# Mutating a nanobody against a Bacteroidota AIG2-like protein

The surface covered by this nanobody combined aromatic side chains, acidic loops and a short stretch of backbone available for hydrogen bonding. It belonged to a gamma-glutamylcyclotransferase AIG2-like domain-containing protein from Bacteroidota.

Target sequence: MQTSHLFVYGSLLSGFQSQAYEYIRKYFRLLGEATVNGTMYDMGEFPVVVPQKTGRVVRGELYQIINENEFSFAMAQLDDYEGLYPEEGEAVYYEREAVDVSFNNETLTAWVYWYNRDVSEKRIVESGDMREYLKGNKA

Starting nanobody: DVQLQASGGGSVQAGGSLRLSCVASQNISRFLALGWYRQVPGSQRERVALIYKDIILYAGSVEGRFTISRDNAKNSIYLQMNNLKPEDSAVYYCRAQGLEAYWGQGTQVTVSS

This is the structural model for those sequences.
Amino acid sequence: MQTSHLFVYGSLLSGFQSQAYEYIRKYFRLLGEATVNGTMYDMGEFPVVVPQKTGRVVRGELYQIINENEFSFAMAQLDDYEGLYPEEGEAVYYEREAVDVSFNNETLTAWVYWYNRDVSEKRIVESGDMREYLKGNKA
Amino acid sequence: DVQLQASGGGSVQAGGSLRLSCVASQNISRFLALGWYRQVPGSQRERVALIYKDIILYAGSVEGRFTISRDNAKNSIYLQMNNLKPEDSAVYYCRAQGLEAYWGQGTQVTVSS
Repeated sequence: MQTSHLFVYGSLLSGFQSQAYEYIRKYFRLLGEATVNGTMYDMGEFPVVVPQKTGRVVRGELYQIINENEFSFAMAQLDDYEGLYPEEGEAVYYEREAVDVSFNNETLTAWVYWYNRDVSEKRIVESGDMREYLKGNKA
Repeated sequence: DVQLQASGGGSVQAGGSLRLSCVASQNISRFLALGWYRQVPGSQRERVALIYKDIILYAGSVEGRFTISRDNAKNSIYLQMNNLKPEDSAVYYCRAQGLEAYWGQGTQVTVSS
């Protein structure tokens, strides 16, 4: 499935102003708030999102590539940031998938980075929103 | 298996500064989250500062006074604590989390008024 849209819900959100987000701003235009079907879990220090269909949504931001010819390059850099190309002995925590997201009452296909490790016995973050999670100062 | 060794604690008067260090036995670049926590006897550990990927978060009570940082080349995590207050007195623990979480043994910080 081909798309040049990107959905983010974690460290890449605009409100965190991370160095990785400064890279996103260079190549992608923010379209606005969006949701994806998925389940957010509390890992103790940070939340993760898996594609489990539990009737829940995850809140985040939808982006569109500014220059289509740069999409593959931009995504390769984000893949590296998310650790999809580990060196020997390194764990892989995320994988990406093109899925439907909801934006302004429309369905659009966007790339999403999913946590790909076990979430057994972890608590669900019912808000589905990392910004709300982090406001709680959870330890 | 990862081992974390915290150090740098001590006694200081209010308004003073301390710098905590935590050295890991393995490459810290492999962890999703690195943080500093503190615990007063009889209470739960509380998060003081967190590096999650490339974002940094602080507890409201320490924001503007404490700075967390990392040096991947030295496999080290730091907490610079300025303008210390008596309520900052606690045992401070470093933590590293990837697939599993690992804790340092703690270092005592005591701030006298």

Residues are numbered sequentially along each chain, without an antibody numbering scheme. All structures and mutational effects were obtained by computation, and none was measured experimentally.

In the starting model, the binder's CDR1 loop rested on target F46, Y93 and Y94. CDR2 covered the region around target S11, F16 and Y81, while CDR3 reached target M43 and Y93. The binder's framework residues Y37 and R47 engaged target E45. Each mutant was made from the running best and compared with it.

## N27R

With N27R applied, binding to the target was predicted to be enhanced. The asparagine in CDR1 had no lasting contact, whereas arginine formed salt bridges with target E87 and E90. Its length and positive charge apparently suited this acidic loop well enough to outweigh some packing lost elsewhere. The mutant became the running best.

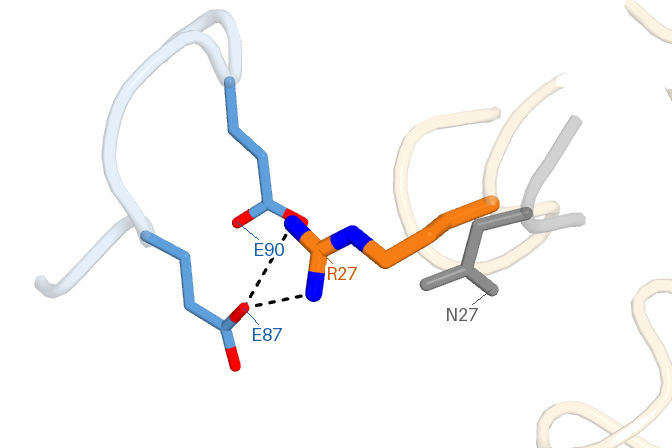
N27R beside target E87 and E90, with the old side chain in gray, the new one in orange and target residues in blue. Only one of the repeated predictions is pictured each time, with dashes for its possible hydrogen bonds; the discussion ignores those that don't recur across predictions.

## I55T

Mutant I55T showed a loss in computed affinity. Isoleucine in CDR2 had rested against target S11 and F16, which threonine only grazed, and binder K53 also lost its packing against target S11. A smaller, more polar side chain probably filled this site less well, and I55 was retained.

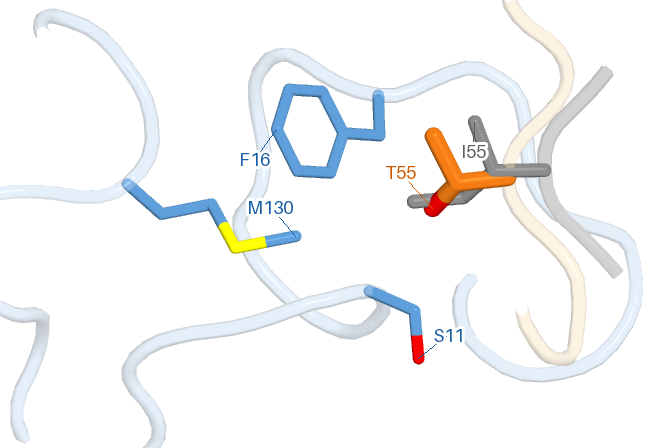
I55T with target S11, F16 and M130.

## S29Y, G98T and L99F

Together, S29Y, G98T and L99F yielded a looser predicted binder. In CDR1, Y29 gained a hydrogen bond to target E87, and in CDR3, T98 settled against target Y93. However, F99 lost the leucine's packing against target Y93 and R117, and the backbone hydrogen bonds from binder positions 30 and 99 to that tyrosine disappeared. These losses may have outweighed the gains. None of the mutations was kept.

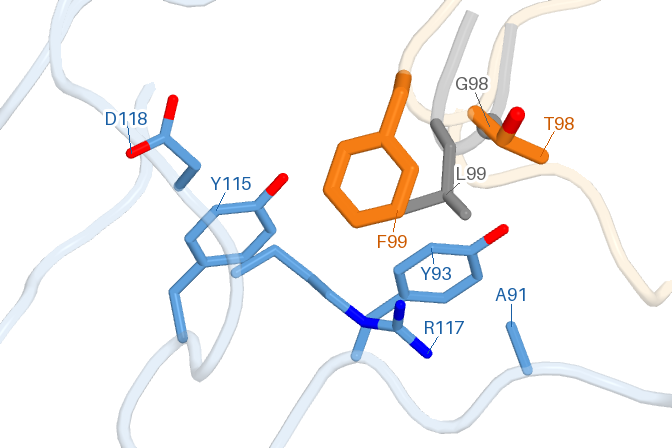
L99F and G98T near target Y93, Y115, R117 and D118.

## L32K, I55Y and R95Q

The combination of L32K, I55Y and R95Q was predicted to be highly detrimental to binding and was discarded. The mutant could not be placed reliably on the target, so its contacts offered no explanation. Binder L32 had lain against target F46 and Y93, where burying a charged lysine could be costly, but the mutations at 55 and 95 may also have contributed.

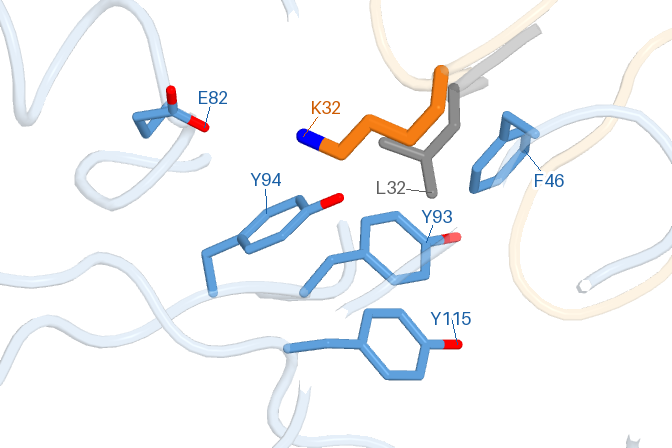
L32K with target F46, Y93 and Y94.

## R30L, D54V and Y58N

R30L, D54V and Y58N greatly impaired modelled binding and were not carried forward. In CDR2, D54 had hydrogen-bonded to target Y81 and to the backbone of target Q19 and A20. Valine still packed there, but its side chain could form no hydrogen bonds. This seemed the likeliest cause, since binder L30 preserved the backbone bond to target Y93 and binder Y58 had made little contact.

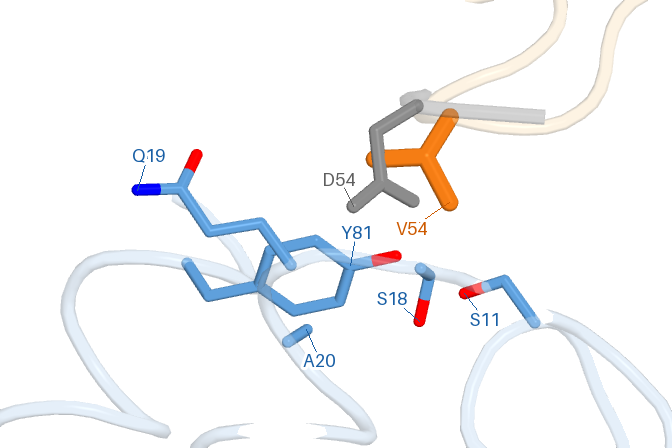
D54V among target S18, Q19, A20 and Y81.

## L57F and R95I

With L57F and R95I applied, predicted binding was reduced. F57 in CDR2 made fuller contact with target L134, and I95 in CDR3 lay against target E45, which arginine had only brushed. Binder R27 meanwhile lost its salt bridge to target E90. Removing a positive charge beside a glutamate may have cost more than the packing repaid. The pair was dropped.

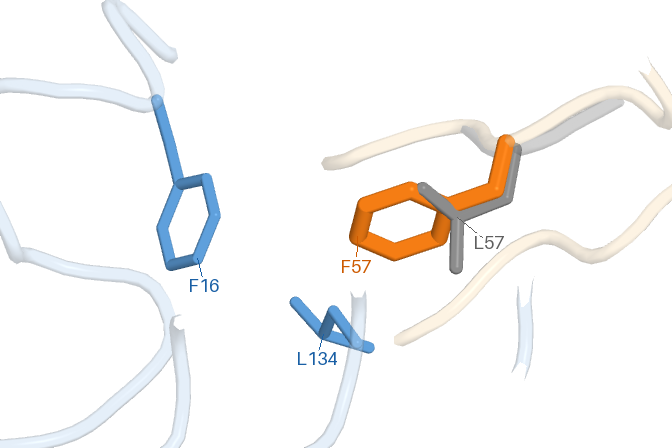
L57F beside target F16 and L134.

## L99A

Mutant L99A showed essentially no change in computed affinity. Alanine gave up the leucine's packing against target Y93 and R117 and its backbone hydrogen bond to that tyrosine, while binder L32 gained contact with target Y94. The leucine's contacts therefore seemed dispensable or readily compensated. The running best was unchanged.

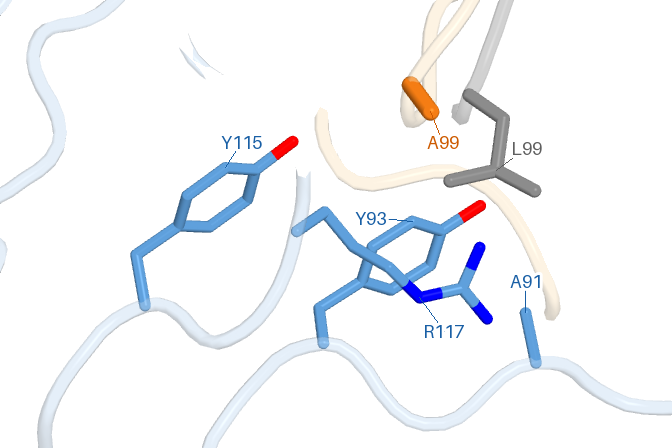
L99A with target A91, Y93, Y115 and R117.

## I55L, G98S and L99A

Applied together, I55L, G98S and L99A yielded a tighter predicted binder, which became the running best. L55 preserved the packing against target S11 and F16. S98 lay against target Y93 and hydrogen-bonded to it, where glycine had scarcely reached, and binder R95 gained a salt bridge to target E45. Because L99A alone had been neutral, the benefit probably came from I55L, G98S or both.

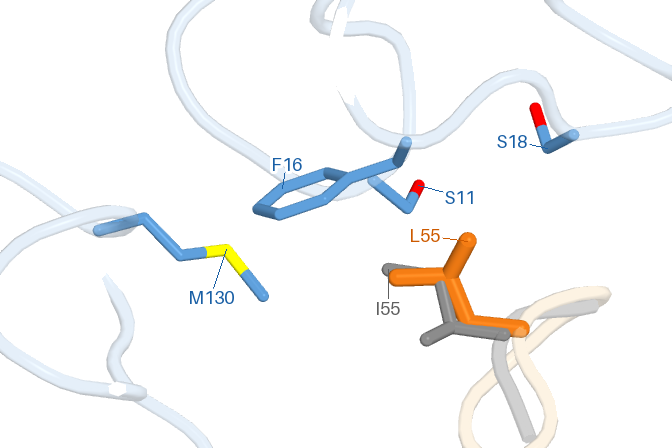
I55L beside target S11, F16, S18 and M130.

## K53G, D54E and L57V

The CDR2 mutations K53G, D54E and L57V were predicted to be strongly detrimental and were set aside. Glycine removed the lysine's salt bridge to target E82 and its packing against target S11, Y81 and Y94. E54 still bonded to the backbone of target Q19 and A20 but lost the hydrogen bond to target Y81, and V57 made no lasting contact. Losing the lysine plausibly did much of the damage, although K53G was not tested alone.

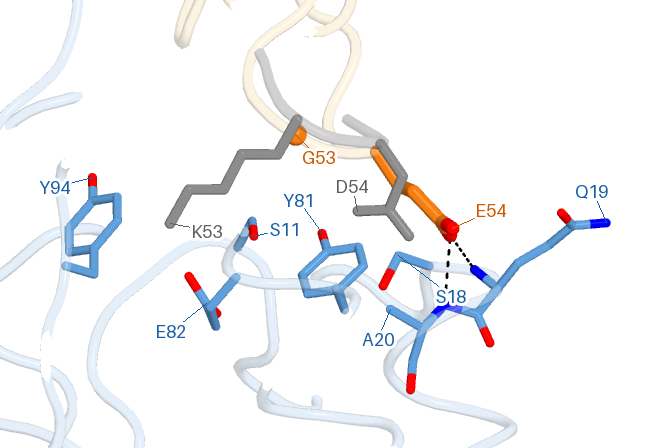
D54E and K53G with target Q19, A20, Y81, E82 and Y94.

## R27H, S29W and D54F

R27H, S29W and D54F severely impaired predicted binding. H27 lost the salt bridge to target E87, and F54 lay against target A20 and Y81 without the aspartate's hydrogen bonds. W29 gained packing and a hydrogen bond with target E90, apparently too little to compensate. The running best stood.

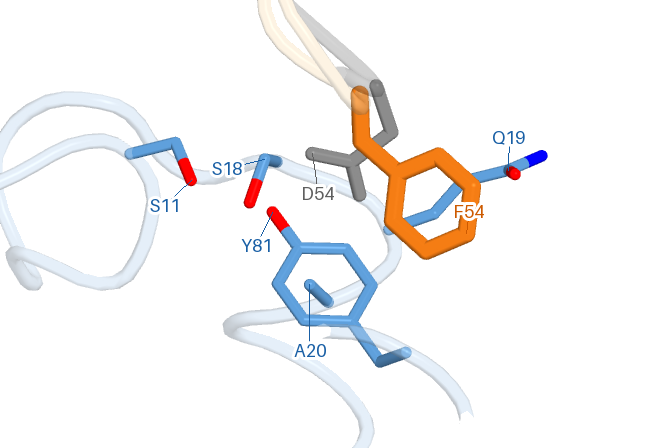
D54F among target S18, Q19, A20 and Y81.

## S29R and L57F

With S29R and L57F applied, modelled binding was enhanced, and both entered the running best. Serine had hardly reached the acidic loop, but R29 formed salt bridges with target E87 and E90. Neighbouring binder R30 gained a salt bridge to target E90 and contacts with target D80 and G83, while F57 again packed against target L134. Better charge complementarity was a plausible explanation, though the share owed to each mutation remained unknown.

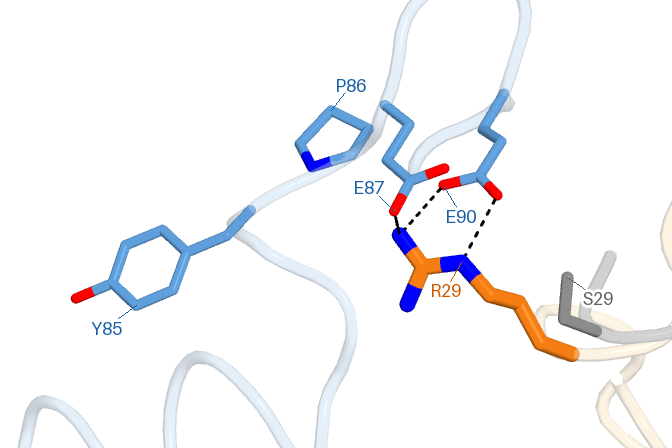
S29R beside target Y85, P86, E87 and E90.

## R27S

Mutant R27S showed about the same computed affinity as the running best, even though serine lost the salt bridges to target E87 and E90. Binder R29 and R30 now engaged the same loop, which probably made the once helpful arginine redundant. The value of a residue could thus depend on its neighbours. R27 was left in place.

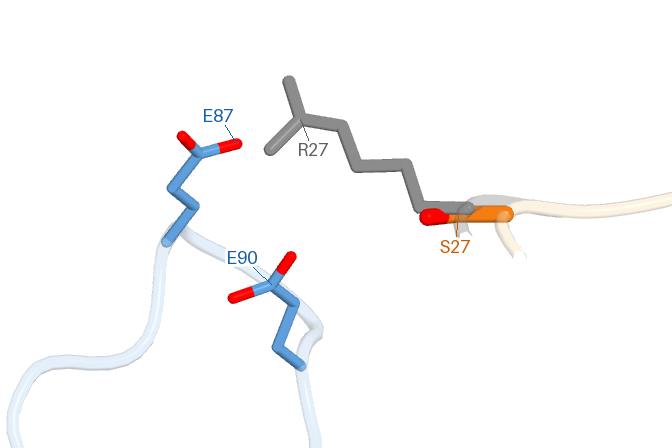
R27S with target E87 and E90.

## L55I and S98G

The reversions L55I and S98G yielded a looser predicted binder and were not kept. Leucine had by now reached target S18 as well as S11 and F16, whereas isoleucine did not, and glycine lost the serine's packing against target Y93. Binder R30 also withdrew from target D80 and G83. This supported the value of L55 and S98 as a pair without separating their effects.

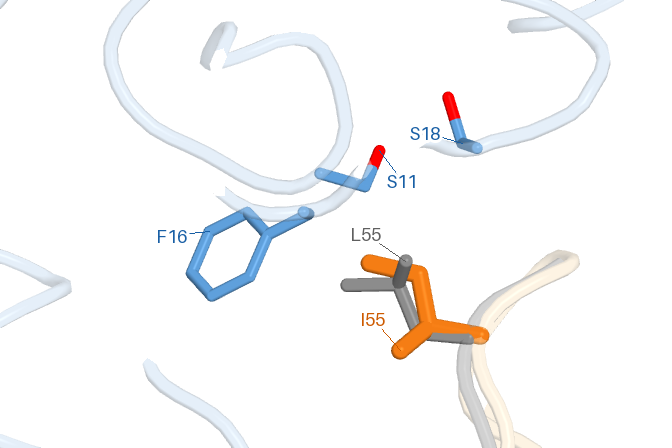
L55I beside target S11, F16 and S18.

## Y52W and D54Y

Applied to this binder, Y52W and D54Y were predicted to be detrimental. In CDR2, W52 kept the contacts with target F46 and M130 and added target G10, S11 and P47. Y54, however, only packed against target Y81. The broader contact apparently could not replace the aspartate's hydrogen bonds, and neither mutation was adopted.

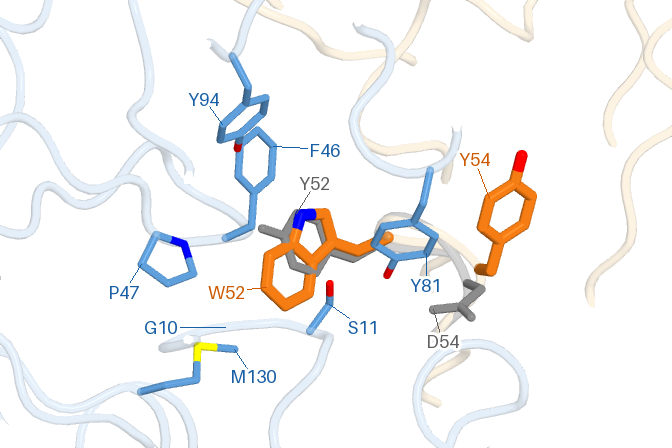
Y52W and D54Y with target S11, F46, P47, Y81 and M130.

## R29L, F57L and S98G

R29L, F57L and S98G impaired modelled binding and were rejected. L29 lost the salt bridges to target E87 and E90, L57 only skimmed target L134, and G98 made little contact with target Y93. Binder R30 also lost its salt bridge to target E90. With separate patches weakened at once, no single mutation could be blamed.

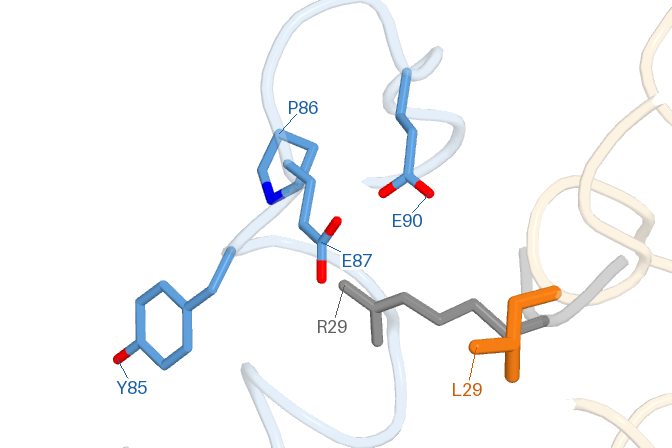
R29L near target Y85, P86, E87 and E90.

## D54G

With D54G applied, binding was predicted to be reduced, so D54 stayed. Glycine lost the hydrogen bonds to target Q19, A20 and Y81, and neither it nor binder L55 packed against target S18. This single mutation isolated the importance of the aspartate, although glycine's flexibility may have added to the cost of the missing contacts.

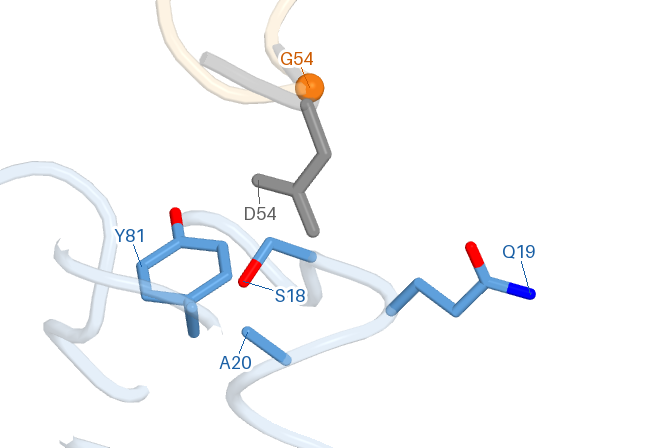
D54G with target S18, Q19, A20 and Y81.

## The resulting design

The best design overall carried N27R, S29R, I55L, L57F, G98S and L99A. It was predicted to bind far better than the starting nanobody, and its interface was modelled with confidence.

Final nanobody: DVQLQASGGGSVQAGGSLRLSCVASQRIRRFLALGWYRQVPGSQRERVALIYKDLIFYAGSVEGRFTISRDNAKNSIYLQMNNLKPEDSAVYYCRAQSAEAYWGQGTQVTVSS

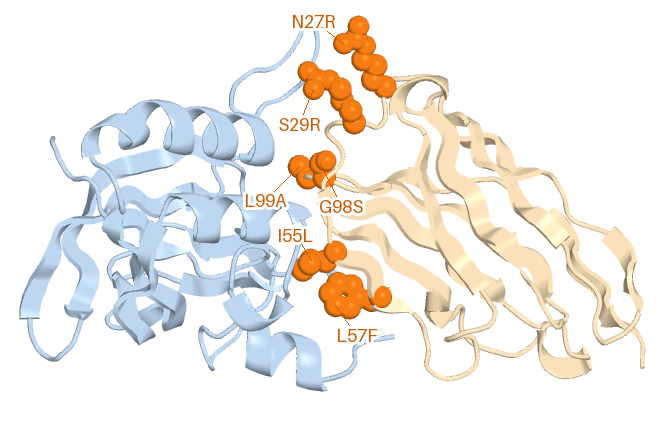
The whole final complex, with the target in pale blue, the binder in pale orange and side chains that differ from the start as orange spheres.

## What this target wants from a binder

The predictions favored a polar anchor in CDR2: aspartate at 54 to hydrogen-bond with target Q19, A20 and Y81, and probably lysine at 53 to pair with target E82. In CDR1 they favored arginines facing target E87 and E90, although R27 added little once R29 and R30 were engaged. Binder Y37, R47 and R95 supplied polar and positive partners for target E45.

Around these sites, the favored design placed binder L32 against target F46, Y93 and Y94, binder Y52 against target F46 and M130, and binder L55 against target F16. Phenylalanine at 57 met target L134 and serine at 98 met target Y93, while alanine sufficed at 99. Most of these preferences rested on combined mutations and were correspondingly less certain.

The predictions argued most directly against glycine at 54 and threonine at 55. Every other replacement of D54 also occurred in a poorer mutant, as did a charge at 32 and the loss of positive charge at 53 or 95. Added bulk did not rescue mutants that gave up the hydrogen bonds of D54.